Researcher: The target is the E3 ubiquitin ligase NRDP1 from Paramuricea clavata, possibly just one domain: MACCPTEKEYGYEDSRFEKDVDENFHCSICYNVLKEPRMCRNNEHVFCLSCISEHLKVNSQTCPECNEHLSVDTLRRPRVLNNMLSKLRINCDYASRGCPEFTCVEGLETHVANCEFAPVFCSNENCGMEINKQDQVHHETEVCGYRKVKCHDCGHTGKLWEH

The starting binder is a nanobody: QVQLQESGGGLVQAGGSLRLSCAASGTTFKIIAMGWYRQAPGKERELVAGIFRKGLTYYADSVKSRFTISRDNAKNTVYLQMNSLKPEDTAVYYCAASESPGFDYPYWGQGTQVTVSS

Predicted starting complex, target first:
């Protein structure tokens, strides 16, 4: 199970959306829902930015729909299509970790950045346990077996069971 | 987690045809691109043809118009129809599958030998 959002995810999987997504909103390369759509300058074919960029960089500097020359620098942003996509409702990147939220695509990045289900790691030395953000303080201060305590009488700092 | 099995290679006279097949199995739902690479003795492995999930195709210049890549999604199988074969097409042909459109960290088949005699 992935512990963080996949930045290399090309298009959004259909299963993430609250309602079925129209076929016209799908990338011809990855066949997922368009993510950061870009348009072929020549004939207005539409792809995810990451999908078309990799193709142009590694495979061929041609549009895979029309075979005309295409470079990343000449891609256009399809404003109307992007506005329609931005209003679709999509679940959180951390749904597999328990997040129940659906947001509009345009708000997804902001939600994910502040999501209480995002993975964080315990800061106590020798622990390193992965926990949900909402549980971090409780784990680090009350549950973790590696949390430090201080003997008030001697001033010695040690692990919990040393006293 | 993805296994690729090539078949269809062999010996053929110049001007002849062969059809290569590559069957994919395992966790194939994330595969965005499949294709064929080839490696002749003493040369680097090179892209021959690729196909995306929706069926869009692209070819190396050296094989355009002679080779055709196609896909049967129901069988998770990709084909390379090779016509008008030339001795310089002699190579080991490898099927590749990737979760990236650019074949980053691809899964590879074991390879199948194609030998074109003059």
């Amino acid at each position: 199970m992935a512990c963080c959002p996949t930045e290399k995810e090309y298009g959004y999987e259909d299963s993430r959306f609250e309602k079925d997504v129209d076929e016209n909103f799908h990338c011809s390369i990855c066949y997922n829902v368009l993510k950061e759509p870009r348009m072929c300058r020549n004939n207005e074919h539409v792809f995810c930015l990451s999908c078309i960029s990799e193709h142009l960089k590694v495979n061929s500097q041609t549009c895979p729909e029309c075979n005309e020359h295409l470079s990343v620098d000449t891609l256009r942003r399809p404003r109307v299509l992007n506005n329609m996509l931005s209003k679709l409702r999509i679940n959180c990147d951390y749904a597999s970790r328990g997040c129940p939220e659906f947001t509009c695509v345009e708000g997804l990045e902001t939600h994910v950045a502040n999501c209480e289900f995002a993975p964080v790691f315990c800061s106590n030395e020798n622990c390193g346990m992965e926990i949900n953000k909402q549980d971090q303080v409780h784990h680090e201060t009350e549950v973790c077996g590696y949390r430090k305590v201080k003997c008030h009488d001697c001033g010695h700092t040690g692990k919990l069971w040393e006293h | 987690q993805v296994q690729l099995q090539e078949s269809g290679g062999g010996l053929v006279q110049a001007g002849g045809s062969l059809r290569l097949s590559c069957a994919a199995s395992g966790t194939t739902f994330k595969i965005i691109a499949m294709g064929w690479y080839r490696q002749a003795p003493g040369k680097e492995r090179e892209l021959v043809a690729g196909i995306f999930r929706k069926g869009l195709t692209y070819y190396a210049d050296s094989v355009k118009s002679r080779f055709t890549i196609s896909r049967d999604n129901a069988k998770n199988t990709v084909y390379l129809q090779m016509n008008s074969l030339k001795p310089e097409d002699t190579a080991v042909y490898y099927c590749a599958a990737s979760e990236s459109p650019g074949f980053d960290y691809p899964y590879w088949g074991q390879g199948t030998q194609v030998t074109v005699s003059s």

How does it sit?

Modeller: All structures and outcomes here are computational estimates, with nothing measured. Numbering runs sequentially along each chain, not by an antibody scheme. Binder I32 in CDR1, F52 in CDR2 and P101 in CDR3 gather around I29 in a target loop. CDR2 also reaches target P64 and E65, while CDR3 meets target Y10 and the helix bearing E54 and N59.

Researcher: What do the binder edits Y58R, E99R and P101T do?

Modeller: Y58 in CDR2 touches target H55 and hydrogen-bonds to N59. E99 grazes target Y10, and P101 nestles against target Y10, I29, C51 and E54. The mutant is predicted to bind far worse, with no reliable placement. Losing proline's rigid, nonpolar ring may contribute, though the edits cannot be separated.

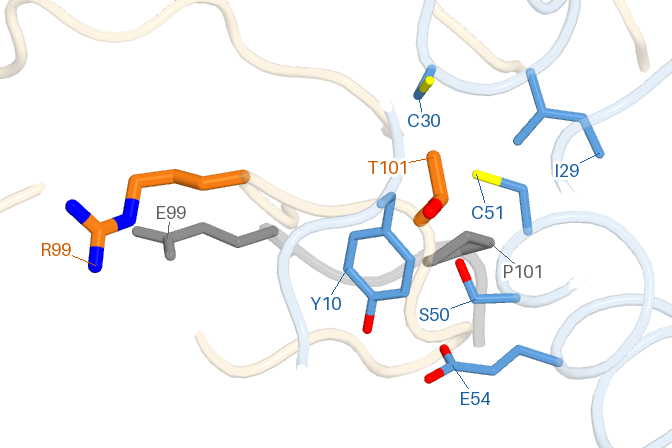
P101T and E99R on the parent's pose near target Y10, I29 and E54, with old side chains gray, new ones orange and target residues blue. These views use one predicted model apiece and draw its polar contacts as dashes; the discussion ignores those that don't recur across predictions.

Researcher: And I32F, L56F and G102A?

Modeller: I32 contacts target Y10, I29 and C30, L56 lies against target S28, P64 and E65, and G102's backbone hydrogen-bonds to target E54. This mutant comes out far behind in the prediction. Its pose is uncertain, but the aromatic rings may crowd sites that fit smaller side chains.

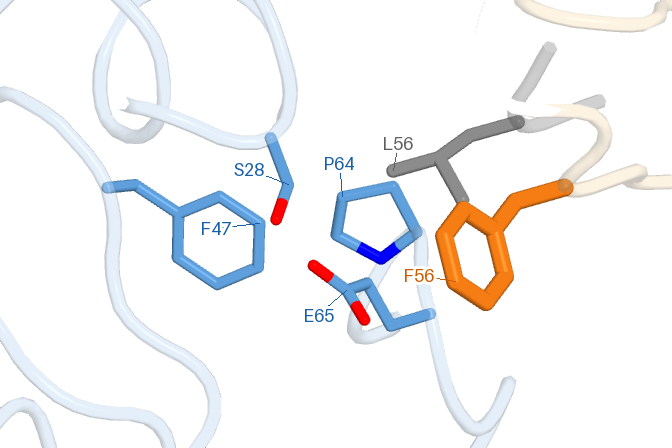
L56F beside target S28, F47, P64 and E65.

Researcher: What about A33S with E99H?

Modeller: A33 in CDR1 has no lasting contact, and E99 only brushes target Y10. The modelled interaction gets much stronger, so this becomes the parent, the design that receives further edits. Neither new side chain adds contacts. Elsewhere, binder K30 gains a salt bridge to target E13 and a hydrogen bond to target N32, while binder Y58 leaves target H55 and N59. The loops may be settling differently.

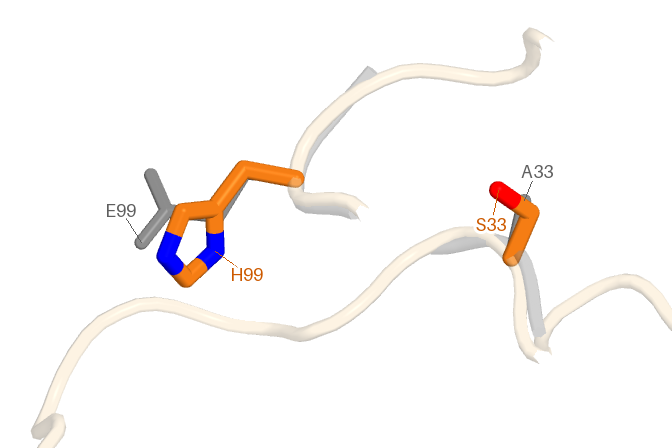
E99H and A33S, with no target residue close enough to draw.

Researcher: How do R53G and S100E fare?

Modeller: R53 in CDR2 hydrogen-bonds to the target backbone at I29, C30 and Y31, and S100 rests on target Y10. The predicted effect is strongly negative, and no clear pose emerges. Glycine would remove arginine's packing and side-chain hydrogen bonds, a plausible cost.

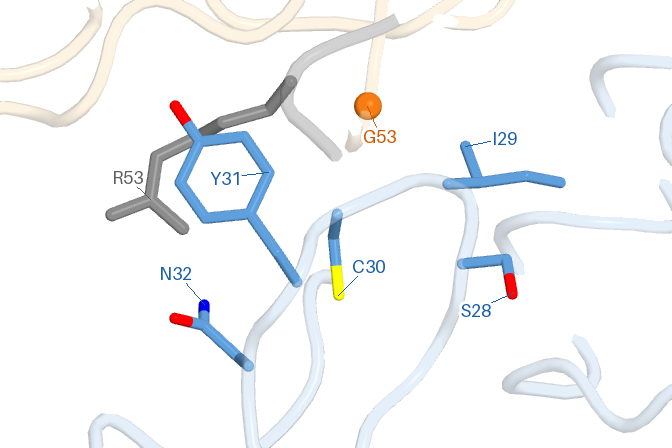
R53G beside target I29, C30 and Y31.

Researcher: What happens with T28S, F29S and Y105F?

Modeller: Binder T28 and F29 in CDR1 and Y105 in CDR3 make no persistent target contact. The mutant is predicted to bind better and becomes the parent. The replacements make none either, so contacts do not explain the gain.

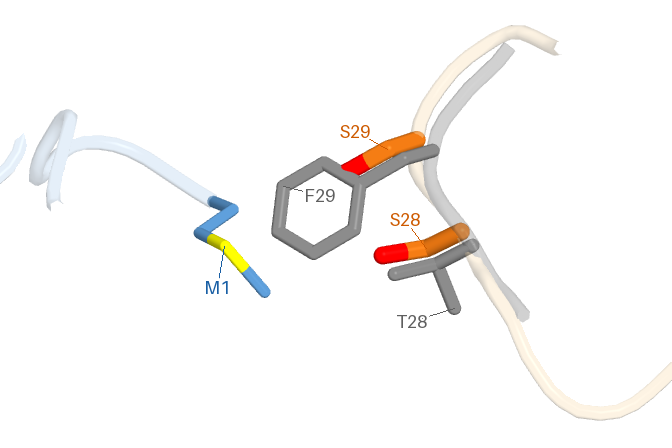
F29S and T28S with target M1.

Researcher: And L56K, S100F and G102R?

Modeller: L56 meets target S28, P64 and E65, S100 meets target Y10, and G102 now skims target E54, V58 and N59. The modelled interaction gets much weaker, without a dependable pose. Added bulk and charge may be hard to accommodate.

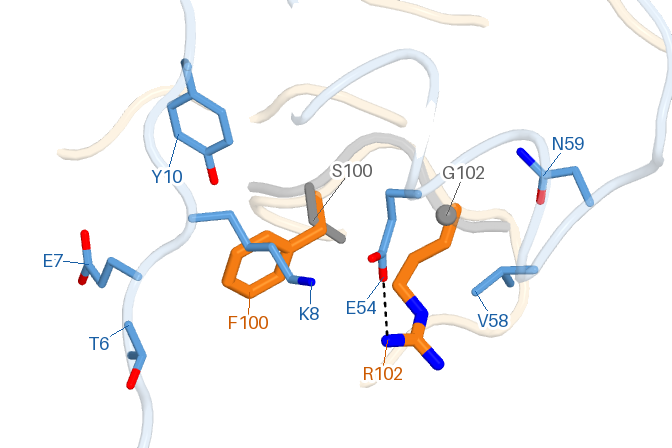
S100F and G102R near target Y10, E54, V58 and N59.

Researcher: What about two histidines, L56H and F103H?

Modeller: L56 covers the patch around target P64, while F103 in CDR3 lies against target N59 and hydrogen-bonds to it through the backbone. The mutant falls far behind in the prediction and cannot be placed confidently. Histidine may be too polar for one or both sites.

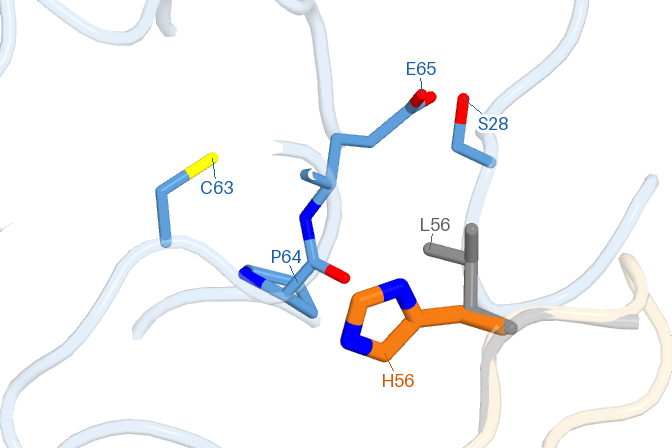
L56H on the parent's pose near target S28, P64 and E65.

Researcher: What comes of binder S28N, H99V and P101Y?

Modeller: Binder S28 has no stable contact, H99 grazes target Y10, and P101 sits between target Y10, I29 and the helix. Predicted binding is far worse, with the arrangement unresolved. Tyrosine may not fit proline's niche.

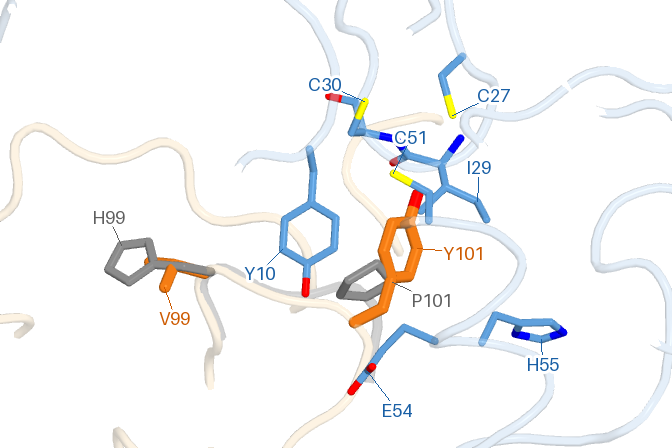
P101Y and H99V on the parent's pose near target Y10, I29, C51 and E54.

Researcher: And I32M with G102I?

Modeller: I32 touches target Y10, I29 and C30, and G102 lightly brushes the target helix. The predicted effect is large and negative. M32 loses target I29, while I102 picks up target V58. Binder K54 and S100 gain hydrogen bonds, but binder F52, R53 and D104 lose interactions with target P64, Y31 and V58, respectively. The new contacts apparently fail to offset a disturbed central fit.

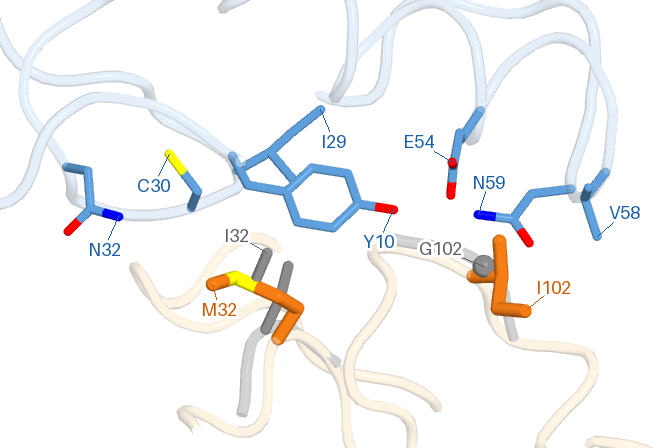
I32M and G102I near target Y10, I29, C30 and V58.

Researcher: How about F52E, F103W and D104S?

Modeller: F52 lies against target I29, H55 and P64, F103 against target N59, and D104 against target V58. This mutant is predicted to bind much worse, and its position is unclear. Burying glutamate's charge beside nonpolar target I29 could be costly.

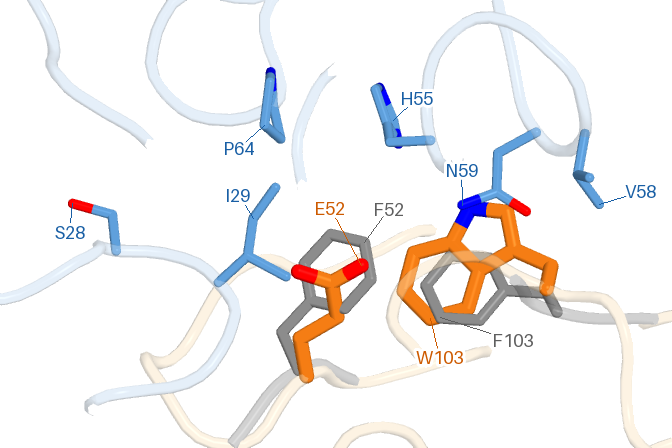
F52E and F103W on the parent's pose near target I29, H55, N59 and P64.

Researcher: What do R53K, S100R and G102P give?

Modeller: R53 holds the target loop's backbone, S100 contacts target Y10, and G102 skims the target helix. The modelled interaction weakens sharply, leaving no trustworthy pose. Lysine keeps arginine's charge but may miss its hydrogen-bond geometry, and proline could distort CDR3.

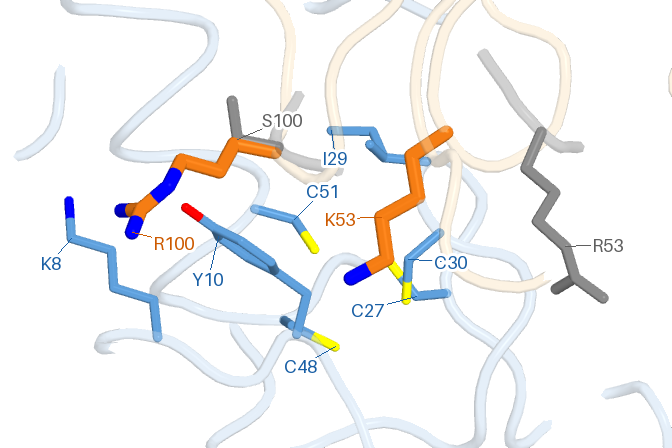
R53K and S100R on the parent's pose near target Y10, I29 and C30.

Researcher: And L56D, P101L and G102L?

Modeller: L56 rests on target S28, P64 and E65. P101 bridges target Y10, I29 and the helix, which G102 only grazes. The mutant comes out far behind in the prediction, with no settled placement. Aspartate might repel target E65, and the leucines might reshape CDR3.

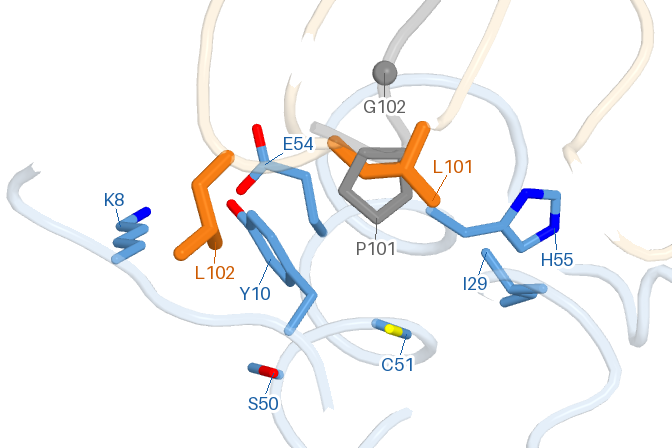
P101L and G102L on the parent's pose near target Y10, I29, C51 and E54.

Researcher: What about K30R, K54G and G102S?

Modeller: K30 forms a salt bridge with target E13. K54 in CDR2 forms one with target E23 and touches target S28 and Y31, while G102 brushes the target helix. The predicted effect is positive, making this the parent. Both salt bridges go: R30 merely grazes target E7, and S102 grazes target V58 and N59. However, G54 makes a backbone-to-backbone hydrogen bond with target I29, and binder R53 gains a hydrogen bond to target N32. Binder F52 and D104 lose their packing against target P64 and V58. Glycine may let CDR2 approach the target loop more closely, though its contribution is not isolated.

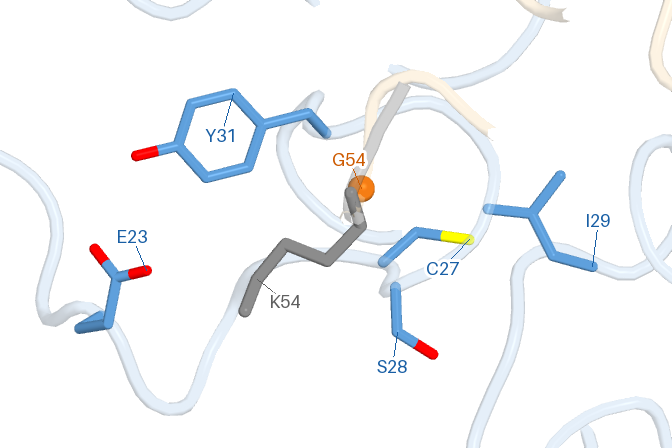
K54G near target E23, S28, I29 and Y31.

Researcher: How do I32L, L56M and P101E fare?

Modeller: I32 and P101 share target Y10 and I29, and L56 meets the patch around target P64. Predicted binding is much worse, and no convincing pose appears. Glutamate near target E54 is a plausible problem, though the altered hydrophobic shapes may also matter.

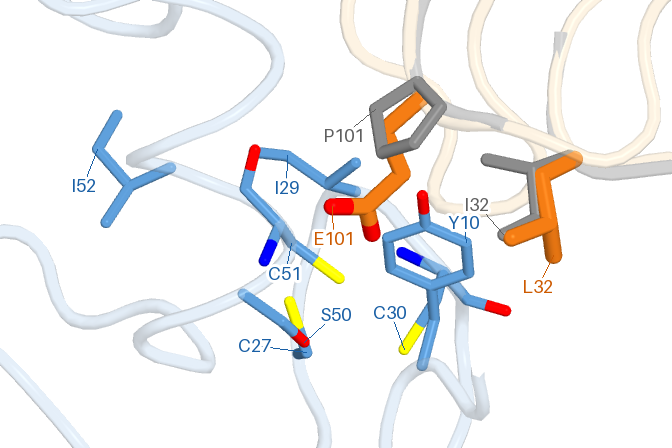
P101E and I32L on the parent's pose near target Y10, I29, C30 and C51.

Researcher: And G54R, F103R and D104P?

Modeller: G54 bonds to the backbone of target I29, while F103 engages target N59, which D104 hardly reaches. The modelled interaction gets far weaker, with the pose undetermined. Replacing glycine and introducing proline may strain the loop shapes that support backbone hydrogen bonding.

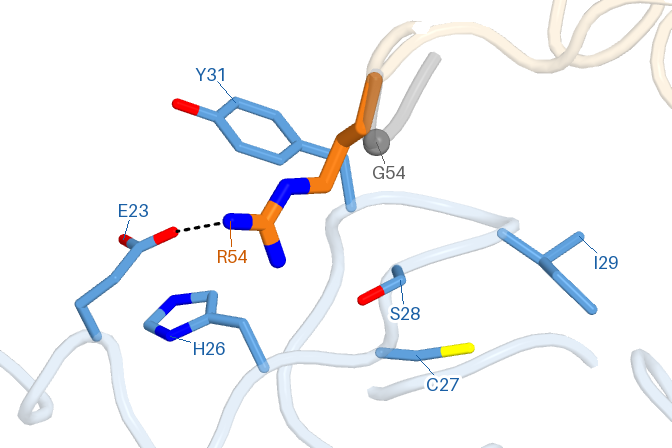
G54R near target E23, S28, I29 and Y31.

Researcher: Which design is best overall?

Modeller: The one carrying T28S, F29S, K30R, A33S, K54G, E99H, G102S and Y105F. It has a confidently modelled interface and is predicted to bind far better than the start: QVQLQESGGGLVQAGGSLRLSCAASGTSSRIISMGWYRQAPGKERELVAGIFRGGLTYYADSVKSRFTISRDNAKNTVYLQMNSLKPEDTAVYYCAASHSPSFDFPYWGQGTQVTVSS

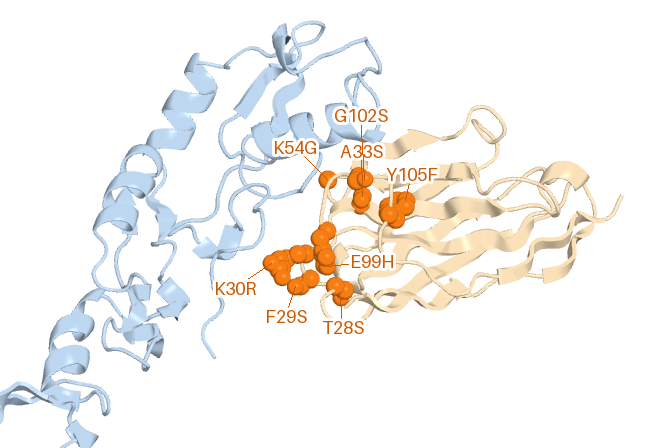
The final complex, with the target pale blue, the binder pale orange and side chains that differ from the start as orange spheres.

Researcher: What does this target want from a binder?

Modeller: The predictions favor nonpolar packing around target I29 from binder I32, F52 and P101, with binder L56 against target P64 and a small S100 beside target Y10. They favor arginine at binder 53 and glycine at 54 for hydrogen bonding to the target loop, and phenylalanine at 103 against target N59. Binder 102 accommodates glycine or serine, and edits outside the direct contacts can help.

They disfavor mutants that replace those packing residues or R53, or put bulk at binder 100 or 102. Because every mutant combines edits, these single-position preferences remain inferences.